# Fitting an antibody Fv to a bacterial CPCC protein

Acidic side chains, oily side chains and a glycine-rich loop lie close together at this site on a bacterial cysteine-rich CPCC protein. A binder must cover the nonpolar surface while compensating any polar group it takes out of water. All structures and binding effects described here are computed predictions, not laboratory measurements.

Target, possibly a single domain: MFYPCPCCGYLTRIEEEHGTYGICPVCYWEDDELQYREPDLPGGANDESLNEARVHFKKCGACAPMFVNDVRKPLPDEIPINNKK

Starting Fv: VH: DVQLQESGPSLVKPSQTLSLTCSVTGDSIRNGGWSWIRKFPGNRLEYMGYVKLFGHTKYNPSLKSRISITRDTSKNQYYLDLNSVTTEDTATYYCANRSLKYWGQGTLVTVSA VL: DIVLTQSPATLSVTPGNSVSLSCRASQSISLYVHWYQQKSHESPRLLIKYTSKSVSGIPSRFSGSGSGTDFTLSINSVETEDFGMYFCQQNRSSIMTFGGGTKLEIK

Here is the predicted structure of the unmutated complex.
Amino acid sequence: MFYPCPCCGYLTRIEEEHGTYGICPVCYWEDDELQYREPDLPGGANDESLNEARVHFKKCGACAPMFVNDVRKPLPDEIPINNKK
Amino acid sequence: DVQLQESGPSLVKPSQTLSLTCSVTGDSIRNGGWSWIRKFPGNRLEYMGYVKLFGHTKYNPSLKSRISITRDTSKNQYYLDLNSVTTEDTATYYCANRSLKYWGQGTLVTVSA
Amino acid sequence: DIVLTQSPATLSVTPGNSVSLSCRASQSISLYVHWYQQKSHESPRLLIKYTSKSVSGIPSRFSGSGSGTDFTLSINSVETEDFGMYFCQQNRSSIMTFGGGTKLEIK
Repeated sequence: MFYPCPCCGYLTRIEEEHGTYGICPVCYWEDDELQYREPDLPGGANDESLNEARVHFKKCGACAPMFVNDVRKPLPDEIPINNKK
Repeated sequence: DVQLQESGPSLVKPSQTLSLTCSVTGDSIRNGGWSWIRKFPGNRLEYMGYVKLFGHTKYNPSLKSRISITRDTSKNQYYLDLNSVTTEDTATYYCANRSLKYWGQGTLVTVSA
Repeated sequence: DIVLTQSPATLSVTPGNSVSLSCRASQSISLYVHWYQQKSHESPRLLIKYTSKSVSGIPSRFSGSGSGTDFTLSINSVETEDFGMYFCQQNRSSIMTFGGGTKLEIK
């Protein structure tokens, strides 16, 4: 069972708890507990706040533009299927 | 449970390269960040740097010209290379995860002629 | 670099009494302070994360407080197994730093 990344929403996390410092391979978000609890908090594991990273992901496909050439598209089993189309 | 274990030589001569291995069990190192820390005689702790996803690294500026941290995900290991050592590099070296929650047991490396 | 200054350097206490250990940062680090215990011949053990958050398996007599630049580890009713070194650590920056440590010893 994988869990959604708070930045991109894809199922890239192994553990349910946040704050593990795991790094999402789809968007590069690093799992910082304080940035998760306070989504407008910048600077920590990630320079951007969670809300800023979410905006970047929608625009360019990574939590910050500098990572767009490092990250990858989600694998089929990383795409949530909880809703009918 | 994540477990980390340092291995490598306990004695290195000045001007040589100190090379250590951290073996990680209980989790894959692929999507994480992995650190090296050292404790000098006198109990001072120094964060040396990390390697993380895609092989990205960050090093303590005091060590930047001498340090290399690399990883091998197929062996679930990561490595420290510290070049041009002096007796001031004598310390206990620890591997640890990025959050510093999980630590190895530590290995004493003595730099001596 | 973010410098963490711990005080006192040595703290002598009779078991059963309570103590507070100080950590001050050279600049604001929000709540990005963590506390470690290290006994002789052991690796550091995480006691408190993010200033005040409890860690599974750590006795409740350990607690943390503070914010910004001033942080405190409190040990309520010190026990004989609590003697050893205590370090604060910040991860506000990607190159983490440690305080110089406080030695807790029997009075």

Binder residues are labelled HC (heavy chain) or LC (light chain), and unlabelled residues belong to the target. Numbering is sequential along each chain. Each mutant is compared with the reference, the best design so far.

## 1. LC positions 33 and 92

Changing LC valine 33 to leucine and LC arginine 92 to lysine raises computed binding, and this mutant becomes the reference. LC position 33, in CDR-L1, makes no steady contact either way. In CDR-L3, the arginine packs on Gly43 and hydrogen-bonds to its backbone, whereas the lysine bonds to the Pro42 backbone and pairs main chains with Gly44. Neither mutation can be credited alone.

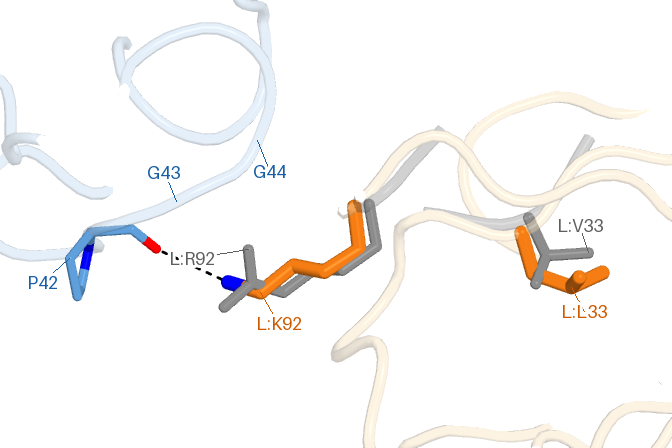
LC arginine 92 to lysine and valine 33 to leucine near Pro42, Gly43 and Gly44, with old side chains gray, new ones orange and target residues blue. The close-ups each come from a single predicted structure, whose polar contacts are dashed; the discussion ignores those that don't recur across predictions.

## 2. LC position 31

With LC leucine 31 to isoleucine, the mutant ranks far lower. In CDR-L1, leucine rests against Leu34, but isoleucine only grazes Arg37. LC Tyr32 also loses its packing on Asp32, and LC Lys92 its bond to Pro42. Isoleucine branches next to the backbone, which may distort the loop.

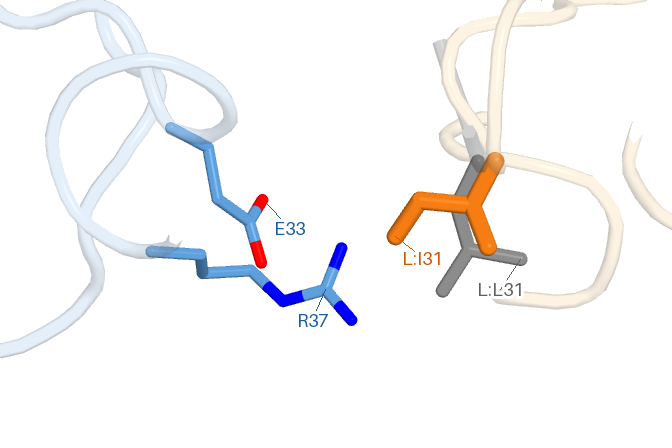
LC leucine 31 to isoleucine near Glu33 and Arg37, with the old binder overlaid on the new pose.

## 3. LC positions 32 and 50

Mutating LC tyrosine 32 to valine and LC tyrosine 50 to phenylalanine sends computed binding sharply down. LC Tyr32 hydrogen-bonds to Asp32 and covers Leu34, Leu41 and Gly44, while valine reaches only Leu34. In CDR-L2, LC Phe50 keeps Glu33 but leaves Leu34. The pose shifts, and HC contacts with Tyr21 and Ile23 disappear. The missing ring is a plausible cause, though not an isolated one.

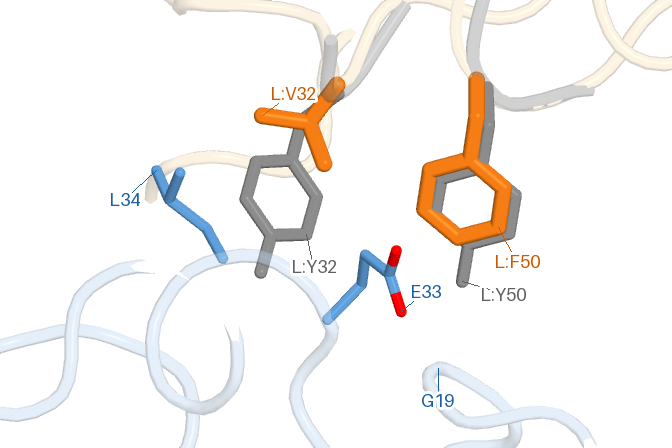
LC tyrosine 32 to valine and tyrosine 50 to phenylalanine near Glu33 and Leu34, with the old binder overlaid on the new pose.

## 4. HC position 33

The mutation of HC glycine 33 to lysine ranks lower. This CDR-H1 glycine just brushes Ile23. Lysine forms a salt bridge with Glu30, but HC Lys52 loses its own, and HC Asn31 trades main-chain pairing with Ile23 for other contacts there. The added charge seems merely to displace an existing partner.

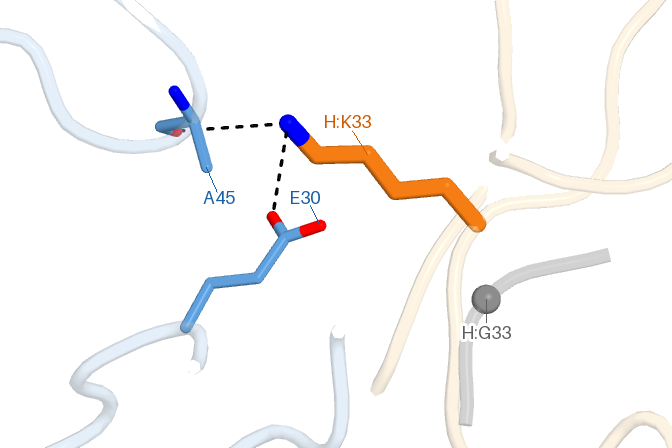
HC glycine 33 to lysine beside Glu30 and Ala45.

## 5. HC position 32

Computed binding goes up with HC glycine 32 to leucine, making this the reference. Glycine skims Ile23, and leucine lightly touches the stretch from Thr20 to Ile23. Elsewhere, LC Lys53 no longer sits near the like-charged Arg37. Such faint contacts explain little, although replacing glycine may stiffen CDR-H1.

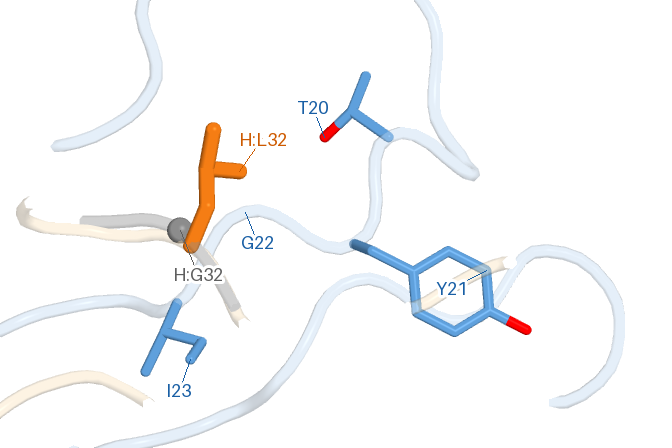
HC glycine 32 to leucine along Thr20, Tyr21, Gly22 and Ile23.

## 6. HC position 53

Replacing HC leucine 53 with proline leaves the ranking essentially unchanged. This CDR-H2 residue still packs on Ile23 and Tyr28 but releases Pro25. HC Phe54 loses Tyr28 and Val71, and HC His56 its hydrogen bond to Tyr28. A new salt bridge between HC Lys58 and Asp47 may offset these losses.

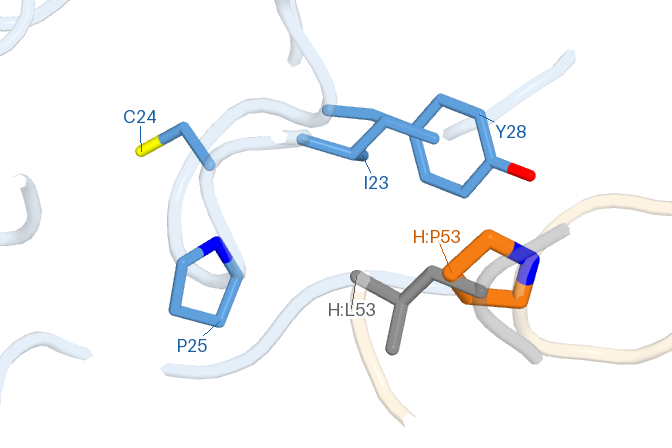
HC leucine 53 to proline against Ile23, Pro25 and Tyr28.

## 7. HC position 53

For HC leucine 53 to methionine, computed binding holds steady. Both residues cover Ile23, Pro25 and Tyr28 and make a backbone hydrogen bond to Tyr28. This nonpolar patch appears to accept more than one shape.

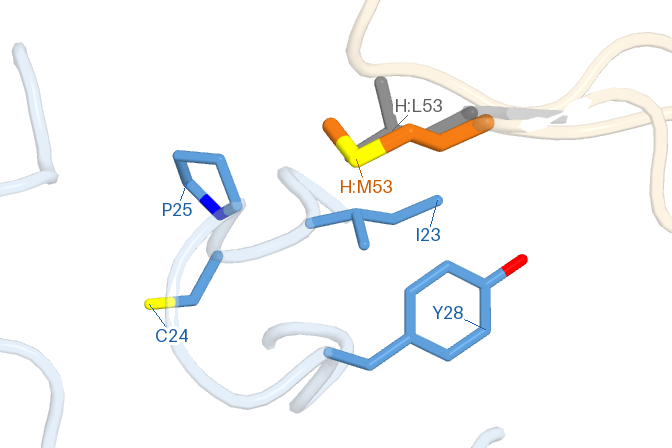
HC leucine 53 to methionine against Ile23, Pro25 and Tyr28.

## 8. HC position 54

The mutant with HC phenylalanine 54 to tyrosine ranks about level with the reference. The CDR-H2 ring stays on Tyr28, Asp70 and Val71, and tyrosine adds packing and a hydrogen bond to the Pro25 backbone. HC His56 meanwhile loses its bond to Tyr28, so the changes may cancel.

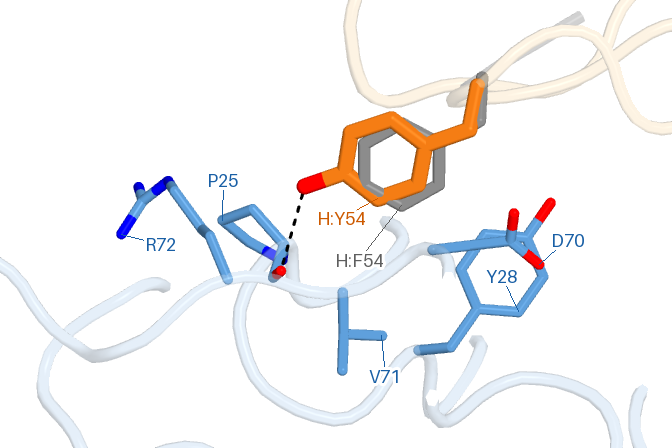
HC phenylalanine 54 to tyrosine among Pro25, Tyr28, Asp70 and Val71.

## 9. LC positions 31 and 96

Combining LC leucine 31 to isoleucine with LC methionine 96 to phenylalanine lowers computed binding greatly. No reliable pose emerges, so new contacts cannot be read. In the reference, LC Leu31 touches Leu34, while LC Met96 in CDR-L3 has no steady target partner. The isoleucine, costly alone in mutant 2, could account for the drop.

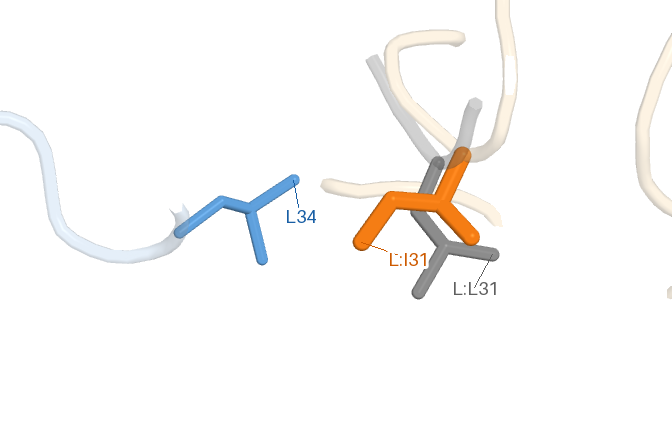
LC leucine 31 to isoleucine near Leu34, with the mutant overlaid on the earlier design's pose.

## 10. HC position 52 and LC positions 91 and 92

Together, HC lysine 52 to arginine, LC asparagine 91 to valine and LC lysine 92 to arginine rank much lower. HC Arg52 keeps the Glu30 salt bridge and adds a hydrogen bond to Tyr28. Valine cannot replace the hydrogen bond from LC Asn91 to Tyr21, and main-chain pairing is lost both between LC position 92 and Gly44 and between HC Asn31 and Ile23. Leaving Tyr21 without that partner may matter, but the causes are entangled.

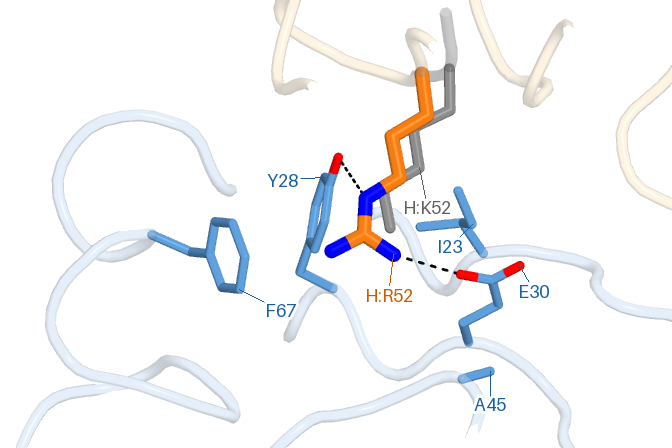
HC lysine 52 to arginine near Ile23, Tyr28 and Glu30.

## 11. LC positions 31 and 92

Computed binding hardly moves with LC leucine 31 to alanine and LC lysine 92 to arginine. Alanine retains only a light touch on Leu34. Arginine keeps the bonds to Pro42 and Gly44 and adds packing on Gly43. Unless the effects cancel, either basic residue serves, and isoleucine's penalty at LC position 31 reflects shape more than lost packing.

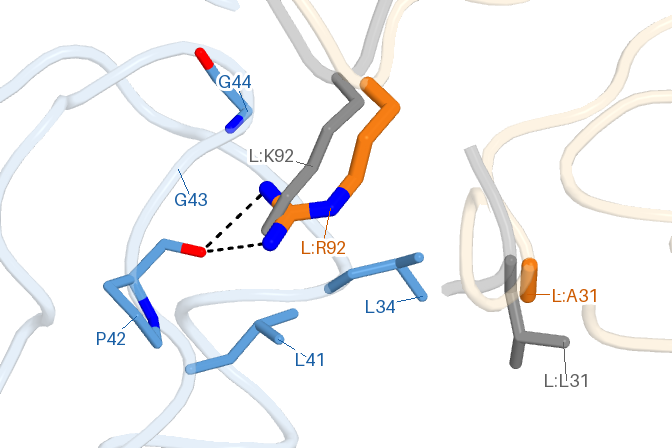
LC leucine 31 to alanine and lysine 92 to arginine near Leu34 and the Leu41 to Gly44 loop.

## 12. HC position 56 and LC position 92

A steep fall in rank follows HC histidine 56 to asparagine with LC lysine 92 to isoleucine. The model finds no dependable pose. In the reference, HC His56 in CDR-H2 hydrogen-bonds to Tyr28 and Asp70 and packs on Phe67, while LC Lys92 holds the backbone of Pro42 and Gly44. Asparagine lacks the ring and isoleucine the long polar reach, so either could be responsible.

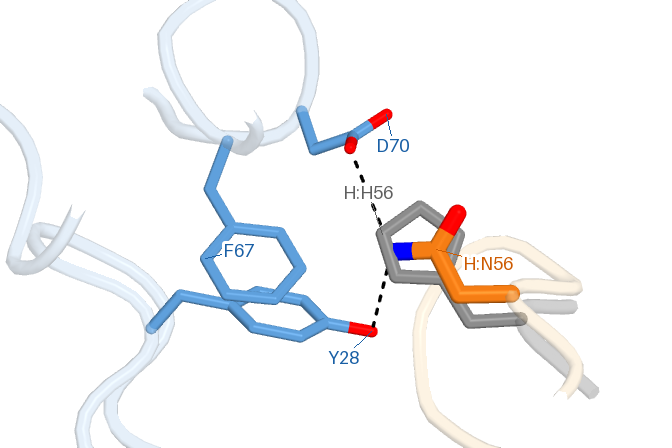
HC histidine 56 to asparagine near Tyr28, Phe67 and Asp70.

## 13. HC positions 32 and 52

Changing HC leucine 32 to isoleucine and HC lysine 52 to tryptophan ranks far lower. The pose is too uncertain to interpret. In the reference, HC Lys52 in CDR-H2 lays its hydrocarbon stem on Ile23 and Tyr28 and pairs its charge with Glu30. Bulky, neutral tryptophan cannot form that salt bridge, though isoleucine beside the Tyr21 strand may also contribute.

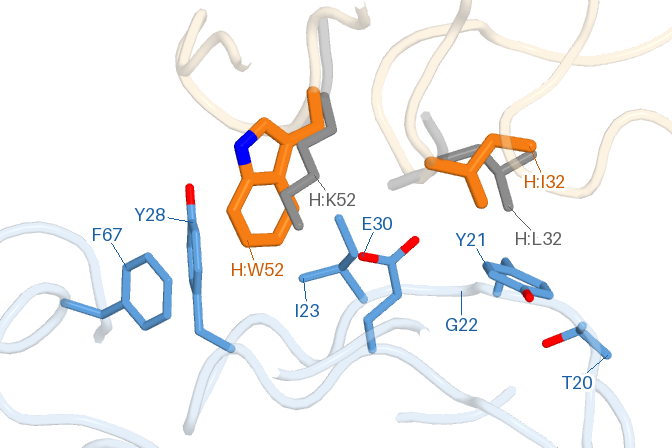
HC leucine 32 to isoleucine and lysine 52 to tryptophan near Tyr21, Ile23, Tyr28 and Glu30.

## 14. HC positions 31 and 32 and LC position 32

With HC asparagine 31 to arginine, HC leucine 32 to alanine and LC tyrosine 32 to phenylalanine, computed binding goes up, and all three enter the reference. HC Arg31 keeps the main-chain pairing with Ile23 and adds packing on Pro25, a bond to the Thr12 backbone and a salt bridge with Glu78, despite nearby Arg72. HC Ala32, like leucine, makes only light contact.

LC Phe32 gives up tyrosine's hydrogen bonds to Asp32 and Gly43 but still covers Leu34, Leu41 and Gly44. LC Tyr50 now bonds to Asp32, LC Lys49 pairs with Glu33, and HC Arg98 reaches the Ala45 backbone. The gain belongs to the combination.

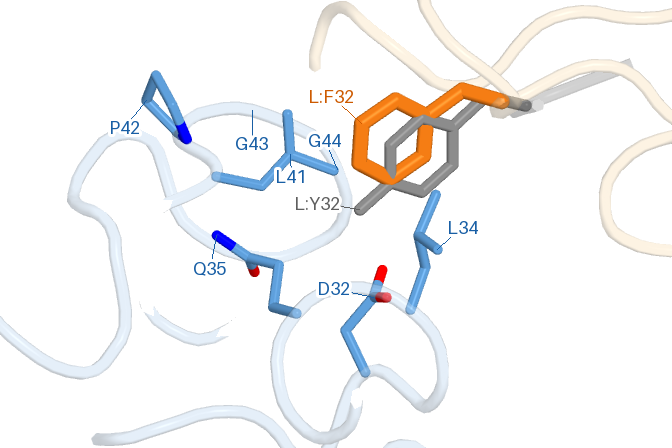
LC tyrosine 32 to phenylalanine among Asp32, Leu34, Leu41, Gly43 and Gly44.

## 15. HC positions 32, 53 and 99

The mutant carrying HC alanine 32 to leucine, HC leucine 53 to valine and HC serine 99 to arginine ranks much lower. HC Leu32 again only brushes the Tyr21 strand. HC Val53 misses Pro25, and HC Phe54 loses Val71. In CDR-H3, HC Arg99 stays on Tyr21 and adds a bond to the Gly19 backbone. Mutant 6 tolerates similar losses, so the contacts do not explain this drop.

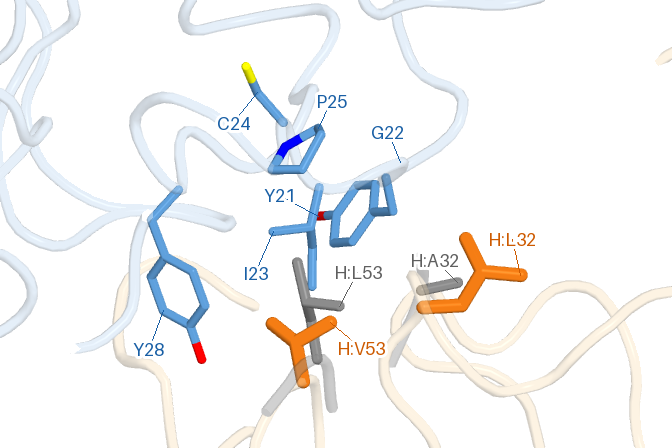
HC alanine 32 to leucine and leucine 53 to valine near Tyr21, Ile23, Pro25 and Tyr28.

## 16. LC position 32

Computed binding goes down with LC phenylalanine 32 to serine. The ring spans Leu34, Leu41, Gly43 and Gly44, whereas serine scarcely reaches Leu34. LC Tyr50 also stops packing on Asp32. This single mutation supports the inference from mutant 3 that the hollow suits a broad, flat side chain.

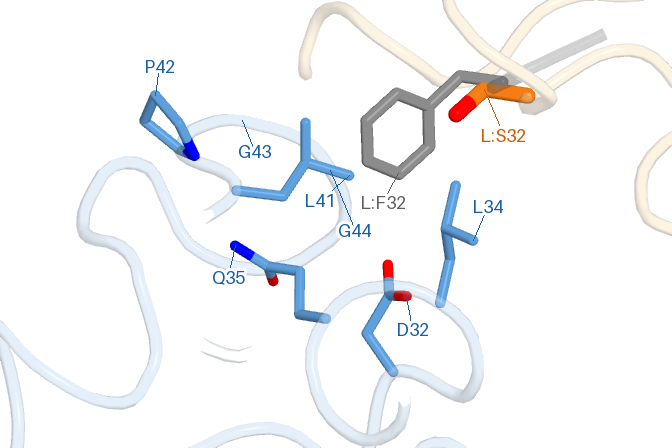
LC phenylalanine 32 to serine among Leu34, Leu41, Gly43 and Gly44.

## 17. LC position 49

Mutating LC lysine 49 to arginine makes no appreciable difference to the rank. Both form a salt bridge from the framework to Glu33, suggesting that either positive group will do.

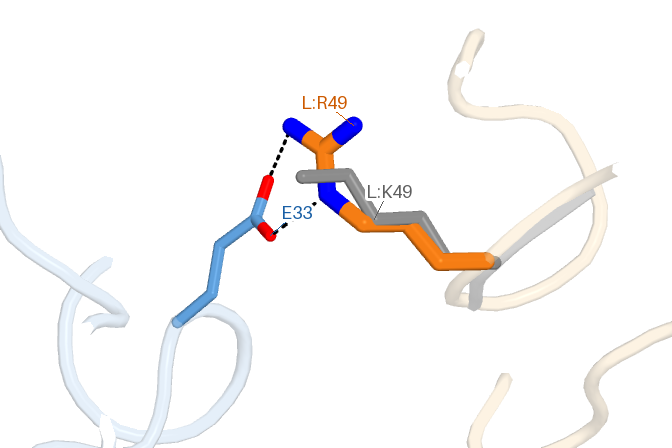
LC lysine 49 to arginine beside Glu33.

## What this target wants from a binder

Mutant 14 is the best design overall, ranking far above the start with a confidently predicted interface. It carries the new residues HC Arg31 and Ala32 and LC Phe32, Leu33 and Lys92.

Final Fv: VH: DVQLQESGPSLVKPSQTLSLTCSVTGDSIRRAGWSWIRKFPGNRLEYMGYVKLFGHTKYNPSLKSRISITRDTSKNQYYLDLNSVTTEDTATYYCANRSLKYWGQGTLVTVSA VL: DIVLTQSPATLSVTPGNSVSLSCRASQSISLFLHWYQQKSHESPRLLIKYTSKSVSGIPSRFSGSGSGTDFTLSINSVETEDFGMYFCQQNKSSIMTFGGGTKLEIK

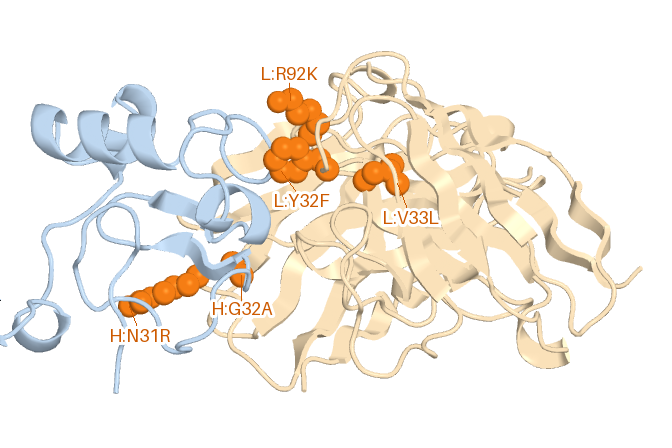
The final complex, with the target pale blue, the binder pale orange and side chains that differ from the start as orange spheres.

The predictions favor covering two nonpolar patches. An aromatic ring at LC position 32 lies over Leu34, Leu41 and the adjoining glycines. CDR-H2 covers Ile23, Pro25, Tyr28 and Val71, with a nonpolar residue at HC position 53 and phenylalanine or tyrosine at HC position 54.

Around these patches, the favored design places positive charges against acids: HC Lys52 and HC Arg98 at Glu30, LC Lys49 and LC Lys53 at Glu33, and HC Arg31 at Glu78. Hydrogen bonds come from HC His56 to Tyr28 and Asp70, LC Tyr50 to Asp32, LC Asn91 to Tyr21, and lysine or arginine at LC position 92 to the loop backbone.

The predictions argue against isoleucine at LC position 31, a small residue at LC position 32 and a competing lysine at HC position 33. Hydrophobic replacements for HC Lys52, LC Asn91 or LC Lys92 also look risky, although they appear only alongside other mutations.